Researcher: The target is a bacterial CsbD-like domain-containing protein. The site is a largely helical surface, rich in acidic residues, with adjoining loops. The binder is a nanobody, numbered sequentially along its chain.

Target: MNWDRIEGNWKQFRGKVRERWGRLTDDDLDVINGNRQQLAGKLQENYGIAKDAADDEIEEFCRDIRDVQVNPKM

Starting nanobody: QVQLVESGGGMVQPGGSLRLSCAASGFTVSEVGMSWVRRAPGKGPEWVSTIYKSGGLTYYADSVKGRFTISRDNAKNTLYLQMNSLKPEDTALYYCARGSIVTLIYGPFAYWGQGTQVTVSS

Co-folded model of the target and the binder:
């Protein structure tokens, strides 16, 4: 999944973002409002990680939503 | 299937060193965040270190910073933790995990191995 789909469906994904990154507050999620750069900024602030690490976190989040389906049979 | 197997634990005197290994299968360690977590007797899990897929990005708990080094060998699909200047408070069961500091608590794909015991005593 790419971030454009998350941004366009923020109401649906807001809860998943909070579940993924438990230090984010409701106020943080309001500031983020589906903006990837704002999420990266909040991750840097709340977790003390560099921008590139925050970008990796967001990329993994996007992949994890798609990677729920692992070859369930074959 | 995702599988993580830790090894390299043992008994060591204070000030000693150990190198832990984590052999991974079912996924590529260089494509995800990987972490070491430990559980001391009678305590809950404590995050130790994370390496991101951007391999220059490593993070350490304050209690181990400067003494422990996380690394990986992509050709062997293996994660490492070099532990130097070991202290009795480092005594714990050490797990490798797929995930980072921020995802270990809540990630649907946070996988843990069986752990390897490290005991530091005089």
């Amino acid at each position: 999944m790419n971030w454009d789909r998350i941004e366009g469906n923020w109401k649906q994904f807001r809860g998943k973002v909070r579940e993924r990154w438990g230090r984010l507050t409701d106020d943080d999620l309001d500031v983020i409002n589906g903006n990837r750069q704002q999420l990266a900024g909040k991750l840097q602030e709340n977790y003390g990680i560099a921008k590139d690490a925050a970008d990796d976190e967001i990329e993994e989040f996007c992949r994890d939503i798609r990677d729920v389906q692992v070859n369930p049979k074959m | 299937q995702v599988q993580l197997v830790e090894s390299g634990g043992g008994m060591v005197q204070p000030g000693g060193s150990l190198r832990l290994s984590c052999a991974a299968s079912g996924f590529t360690v260089s494509e995800v965040g990987m972490s070491w977590v430990r559980r001391a007797p009678g305590k809950g899990p404590e995050w130790v270190s994370t390496i991101y897929k951007s391999g220059g990005l490593t993070y350490y708990a304050d209690s181990v910073k400067g003494r422990f080094t996380i690394s990986r060998d992509n050709a062997k699909n293996t994660l490492y933790l070099q532990m130097n200047s070991l202290k009795p408070e480092d005594t714990a069961l050490y797990y490798c995990a797929r995930g980072s500091i921020v995802t270990l608590i809540y990630g649907p794909f946070a996988y843990w191995g069986q752990g390897t015991q490290v005991t530091v005593s005089s």

Modeller: All structures and binding effects here are computed predictions, not measurements.

Researcher: The first candidate is G33K/Y106H/F109T. In CDR1, Gly33's backbone hydrogen-bonds to target Glu60; in CDR3, Tyr106 grazes target Glu19 and Gly22, and Phe109 rests on target Val68. Is this candidate stickier?

Modeller: No, it is predicted to be less sticky, so the start remains the current lead. No reliable pose emerges to show which edit is responsible.

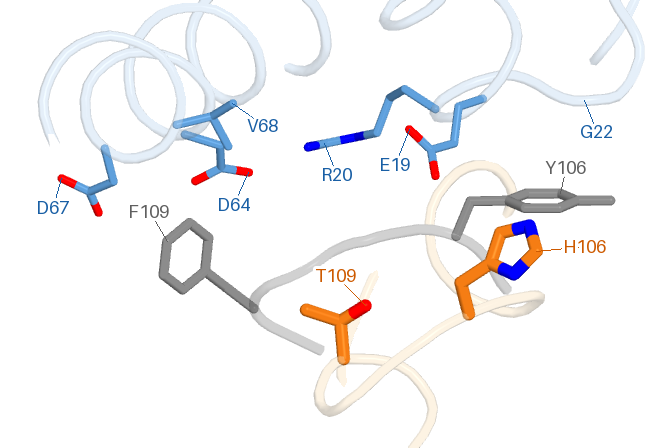
Y106H and F109T near target Glu19, Gly22 and Val68, with old side chains gray, new ones orange and target residues blue. Here and below, any dashes link polar atoms that lie close in one sampled model; a bond that most other predictions lack is treated as absent in the text.

Researcher: CDR1's Val32 brushes target Glu60 and Arg63, and CDR3's Thr103 lies against target Arg20. Would you expect V32Y/T103L to destabilise the complex?

Modeller: No, predicted stability stays about the same, and neither edit is kept. Tyr32 meets target Arg63, and Leu103 meets target Trp21, Tyr47 and Glu57. Binder Leu104 takes over Arg20 while binder Val102 loses Trp21, suggesting that contacts are mostly redistributed.

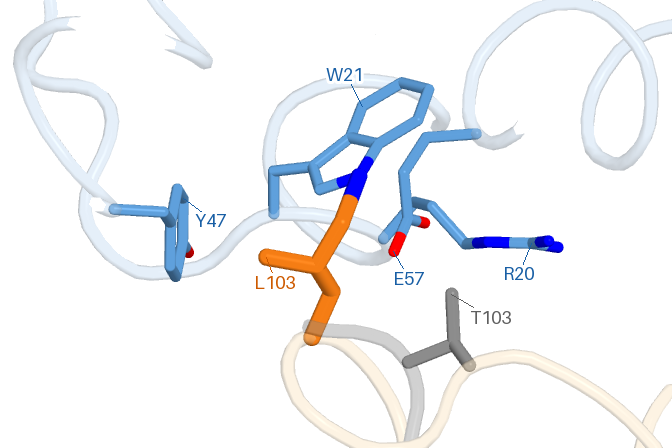
T103L with target Arg20, Trp21, Tyr47 and Glu57.

Researcher: In CDR3, Ile101 and Ile105 have no consistent partner, and Pro108 skims target Arg20. Is binding diminished with I101F/I105E/P108L?

Modeller: No, predicted binding is enhanced, and this becomes the current lead. Phe101 settles against target Tyr47 and Ile49, Glu105 forms a salt bridge with target Arg23, and Leu108 makes no lasting contact. The aromatic packing and charge pairing plausibly help, though their shares are unknown.

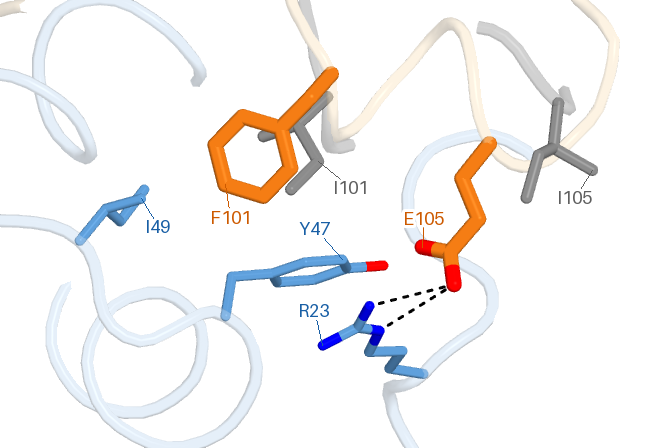
I101F and I105E with target Arg23, Tyr47 and Ile49.

Researcher: CDR2's Leu57 covers target Asp52 and Ala53. CDR3's Val102 sits against target Trp21, Tyr47 and Glu57, and Thr103 against target Arg20. Before I order L57Y/V102E/T103L, does it hurt binding?

Modeller: Yes, predicted binding suffers, so it is dropped. The pose is uncertain, but a carboxylate beside the target's aromatic rings and acidic Glu57 could be unfavorable.

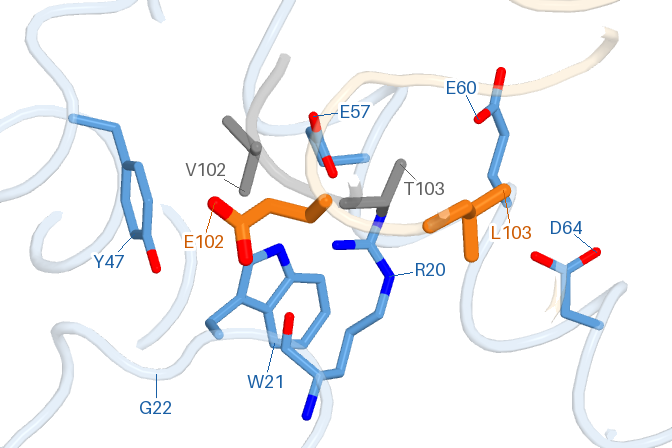
V102E and T103L with target Arg20, Trp21, Tyr47 and Glu57.

Researcher: Claim: T103W alone, replacing the threonine against target Arg20, beats the current lead. Agree or disagree?

Modeller: Disagree; it is modelled as about equal and isn't kept. Trp103 contacts target Arg20 and Glu60 and hydrogen-bonds to target Glu57. Extra contacts need not bring a net gain.

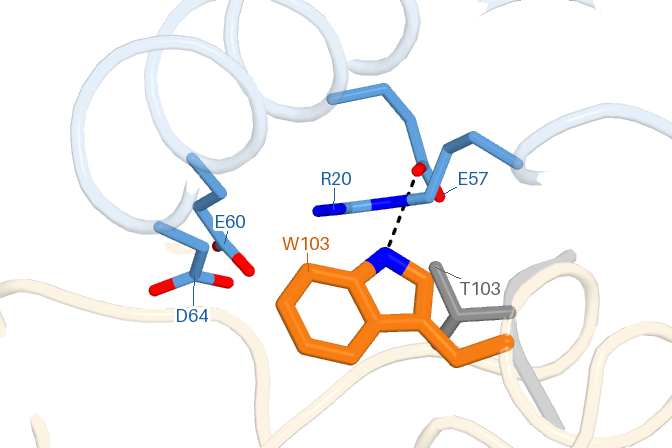
T103W with target Arg20, Glu57 and Glu60.

Researcher: Binder Tyr106 now leans on target Gly22. Is binding gained or reduced with Y106S?

Modeller: Gained, in the prediction, and the edit carries forward. Ser106 hydrogen-bonds to the backbone of target Arg20. Its short side chain probably places a hydroxyl where the bulky ring cannot.

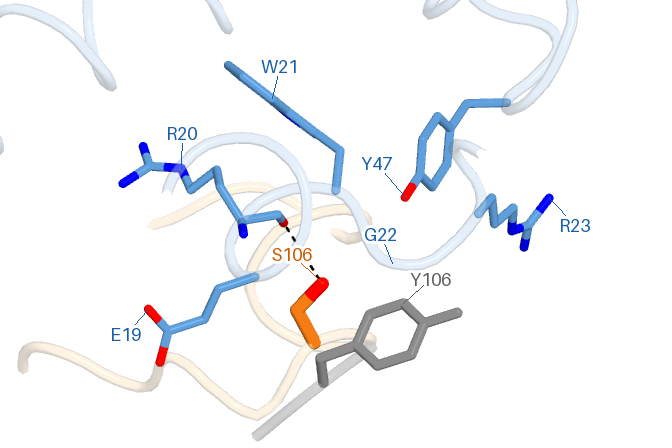
Y106S with target Arg20, Trp21 and Gly22.

Researcher: Binder Glu105 pairs with target Arg23, and Leu108 now rests on target Arg20. Does E105P/L108G make the nanobody stickier?

Modeller: No, it is expected to be less sticky, so the current lead stands. Neither new residue holds a contact, although binder Val32 gains one with target Glu60. Losing the salt bridge, the leucine packing or the loop's shape could explain it.

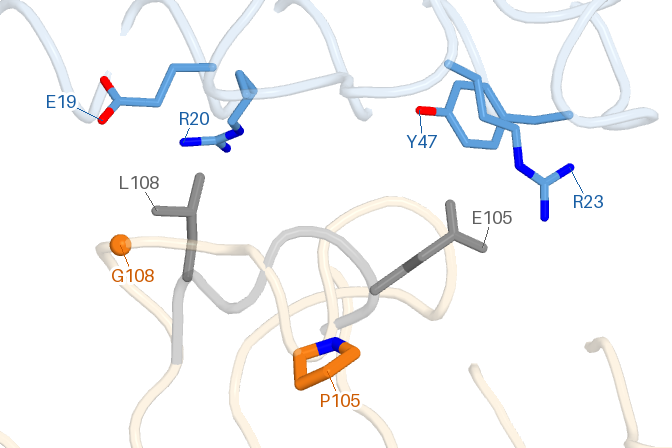
E105P and L108G with target Arg20 and Arg23.

Researcher: CDR2's Lys53 makes a backbone hydrogen bond to target Asp56 and a salt bridge to target Glu59, but lies near the target's positive Arg63. Would K53S destabilise the complex?

Modeller: Yes, destabilisation is predicted, so lysine stays. Ser53 keeps the backbone bond and adds another hydrogen bond to Asp56. The salt bridge seems worth more than that bond and any relief from repulsion.

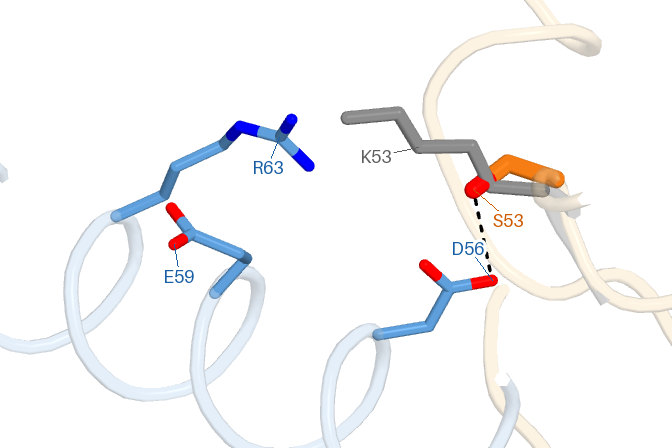
K53S with target Asp56, Glu59 and Arg63.

Researcher: E105R reverses the binder charge paired with target Arg23. Is binding diminished?

Modeller: Yes, computed binding is diminished, and glutamate stays. Arg105 only grazes target Glu19 and Gly22, and binder Ser106 loses its bond to target Arg20. This single edit suggests that the charge pair helps hold this stretch of CDR3 in place.

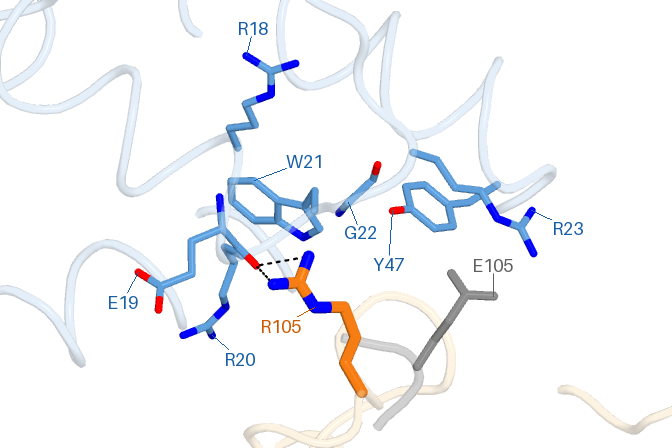
E105R with target Glu19, Arg20, Gly22 and Arg23.

Researcher: CDR2's Ser54 hydrogen-bonds to target Asp56 through backbone and side chain, and CDR3's Ser100 bonds to target Glu57. Before I order S54I/S100H, does it hurt binding?

Modeller: Yes, predicted binding suffers badly, and both serines stay. Ile54 trades both bonds for contact with target Asp52. His100 bonds to target Asp56 and Glu57 and presses against them and Glu60. Lost polar bonds or crowding by histidine may be responsible.

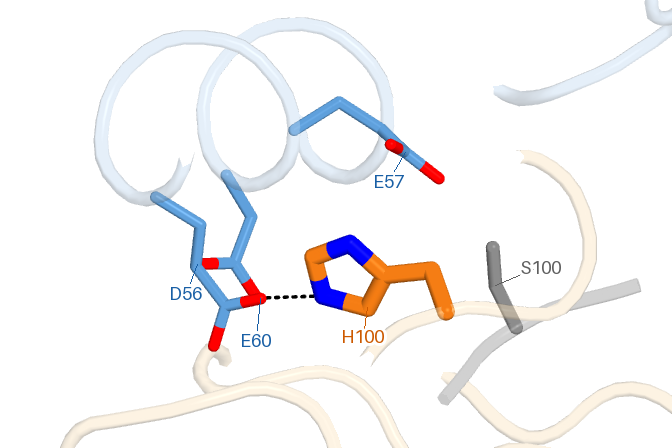
S100H with target Asp56, Glu57 and Glu60.

Researcher: In CDR1, the backbones of Glu31 and Gly33 bond to target Arg63 and Glu60, respectively. Claim: E31Y/G33H is a better binder. Agree?

Modeller: Disagree; it is predicted to bind worse and is set aside. Both bonds vanish: Tyr31 just brushes Arg63, and His33 lies against target Asp56, to which binder Lys53 loses its backbone bond. The larger rings may prevent a close approach to the helix.

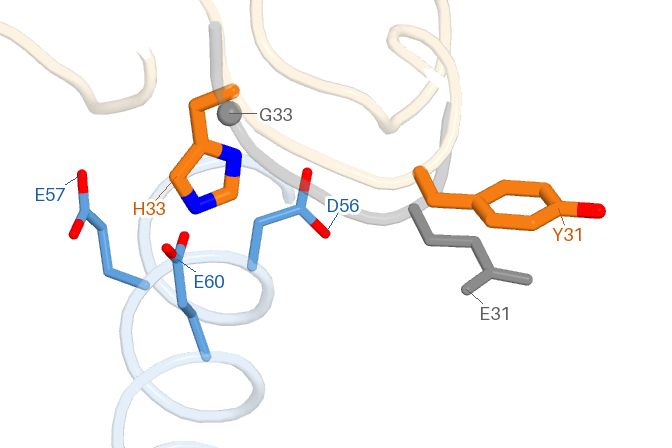
E31Y and G33H with target Asp56, Glu57 and Glu60.

Researcher: G33A/V102A changes that same glycine, bonded to target Glu60, and the valine against target Trp21, Tyr47 and Glu57. Is binding gained or reduced?

Modeller: A gain is predicted, making this the current lead. Ala33 preserves the backbone bond, and Ala102 touches only Tyr47. Binder Phe101 exchanges target Ile49 for Arg23, binder Tyr59 gains target Ala53, and binder Glu31 loses its bond to target Arg63. Small side chains may let the loops settle differently, but the contacts don't clearly explain the gain.

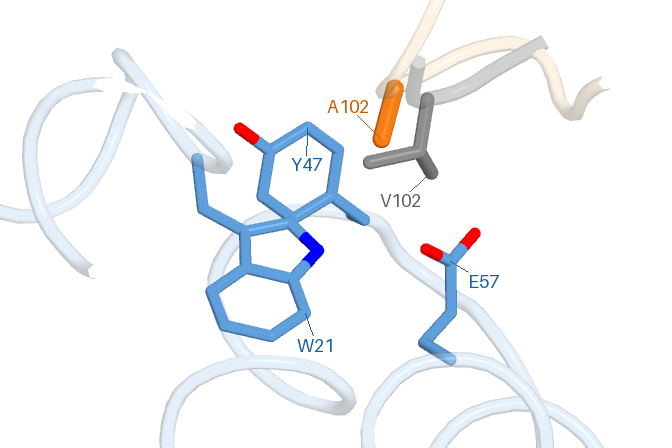
V102A with target Trp21, Tyr47 and Glu57.

Researcher: In CDR2, Leu57 covers target Asp52 and Ala53, while Tyr59 contacts target Ile49 and Ala53 and bonds to Ala50's backbone. Binder Ser106 bonds to the backbones of target Arg20 and Gly22. Is L57I/Y59F/S106T stickier?

Modeller: No, it is modelled as far less sticky and is dropped. Ile57 keeps the same partners, but Phe59 retains only Ile49, and Thr106 rests on target Trp21 instead of bonding. Losing hydrogen bonds to the target backbone in two places is a likely cause.

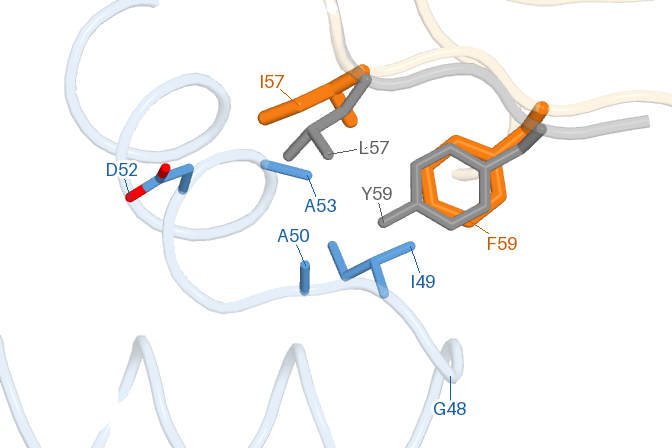
L57I and Y59F with target Ile49, Ala50, Asp52 and Ala53.

Researcher: Binder Val32 only skims target Glu60 and Arg63. Would V32Y alone destabilise the complex?

Modeller: No, expected stability is about the same, so valine stays. Tyr32 lies against Glu60, binder Glu31 regains its Arg63 bond and binder Lys53 leans on target Asp56, but binder Tyr59 loses target Ala53. These shifts may cancel out.

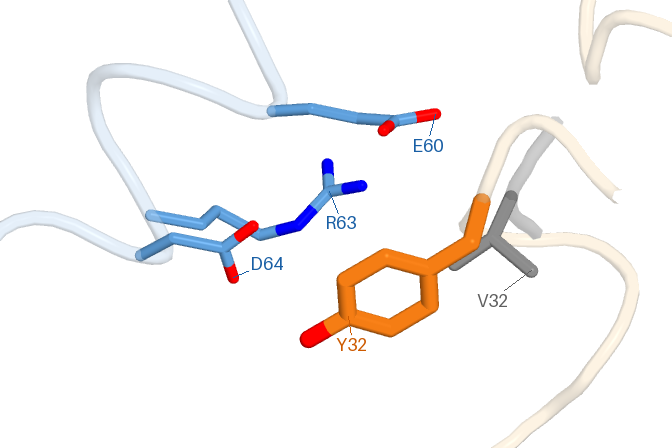
V32Y with target Glu60, Arg63 and Asp64.

Researcher: CDR1's Val29 and CDR2's Gly56 lack regular target contacts, and binder Thr103 now scarcely reaches target Arg20. Is binding diminished with V29F/G56N/T103L?

Modeller: No, predicted binding is enhanced, and all three edits carry forward. Leu103 nestles against Arg20, while Phe29 and Asn56 find no steady partner. Binder Glu31 gains a backbone bond and salt bridge to target Arg63. Binder Lys53 packs against target Asp56, although its backbone bond there and binder Ser54's bonds disappear. Leucine may suit the arginine's hydrocarbon stem, but earlier candidates containing it show no gain, so the surrounding residues probably matter.

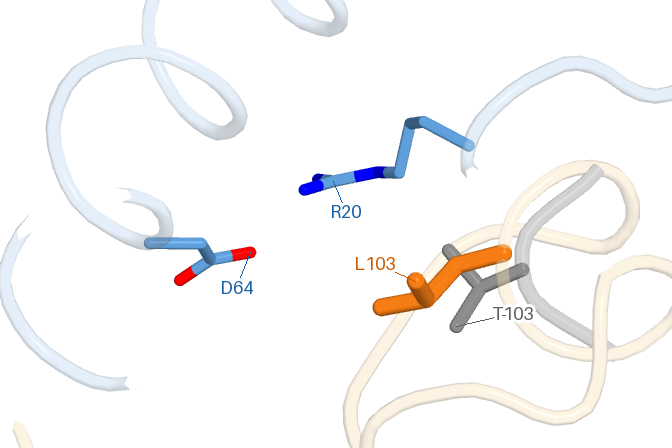
T103L with target Arg20 and Asp64.

Researcher: Binder Lys53 now forms salt bridges with target Asp56 and Glu59, Ala102 touches target Tyr47, and Phe109 grazes target Asp64. Before I order K53Y/A102Q/F109Q, does it hurt binding?

Modeller: Yes, predicted binding suffers greatly, so the current lead stands. Tyr53 hydrogen-bonds to target Asp56 and Arg63, Gln102 contacts target Trp21 and Tyr47 and bonds to Glu57, and Gln109 has no stable partner. Binder Leu103 and Leu108 lose target Arg20 and Glu19, respectively. The new bonds apparently cannot replace the lost salt bridges and packing.

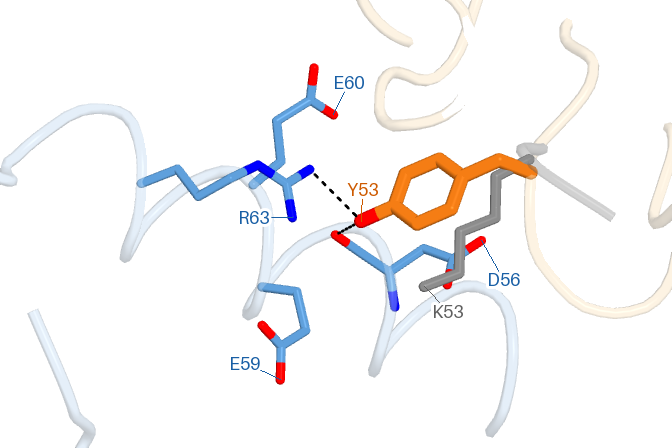
K53Y with target Asp56, Glu59 and Arg63.

Researcher: Which design is best overall?

Modeller: The one carrying V29F/G33A/G56N/I101F/V102A/T103L/I105E/Y106S/P108L. It is predicted to bind far better than the start, with a confidently modelled interface.

Final nanobody: QVQLVESGGGMVQPGGSLRLSCAASGFTFSEVAMSWVRRAPGKGPEWVSTIYKSGNLTYYADSVKGRFTISRDNAKNTLYLQMNSLKPEDTALYYCARGSFALLESGLFAYWGQGTQVTVSS

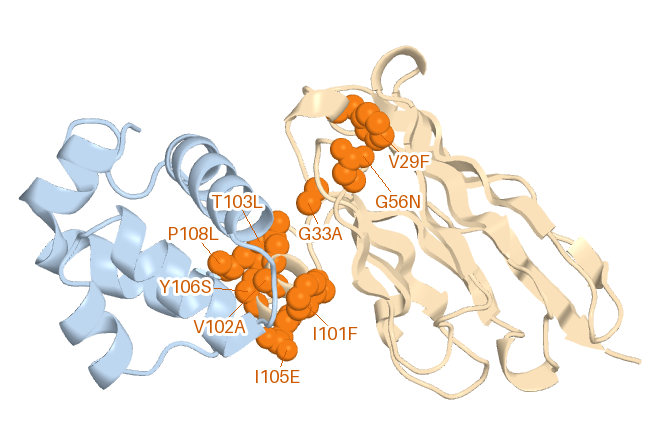
The final complex, with the target pale blue, the binder pale orange and side chains that differ from the start as orange spheres.

Researcher: What does this target want from a binder?

Modeller: The predictions favor complementary charges and well-placed hydroxyls. Single edits support binder Lys53 facing target Glu59, Glu105 facing target Arg23, and a small serine at 106 beside target Arg20, though that serine ends up packing rather than hydrogen-bonding.

In the final model, binder Tyr52 and Ser100 bond to target Glu57, Tyr59 bonds to target Ala50's backbone, and Glu31 pairs with target Arg63. Grouped edits suggest an aromatic at binder position 101 against target Tyr47 and Ile49, small residues at 33 and 102, and leucines at 103 and 108 around target Arg20.

The predictions argue against removing the charge pairs at binder positions 53 and 105 and, less certainly, against bulk at 33 or 100, long polar side chains at 102, and losing the hydroxyl at 59.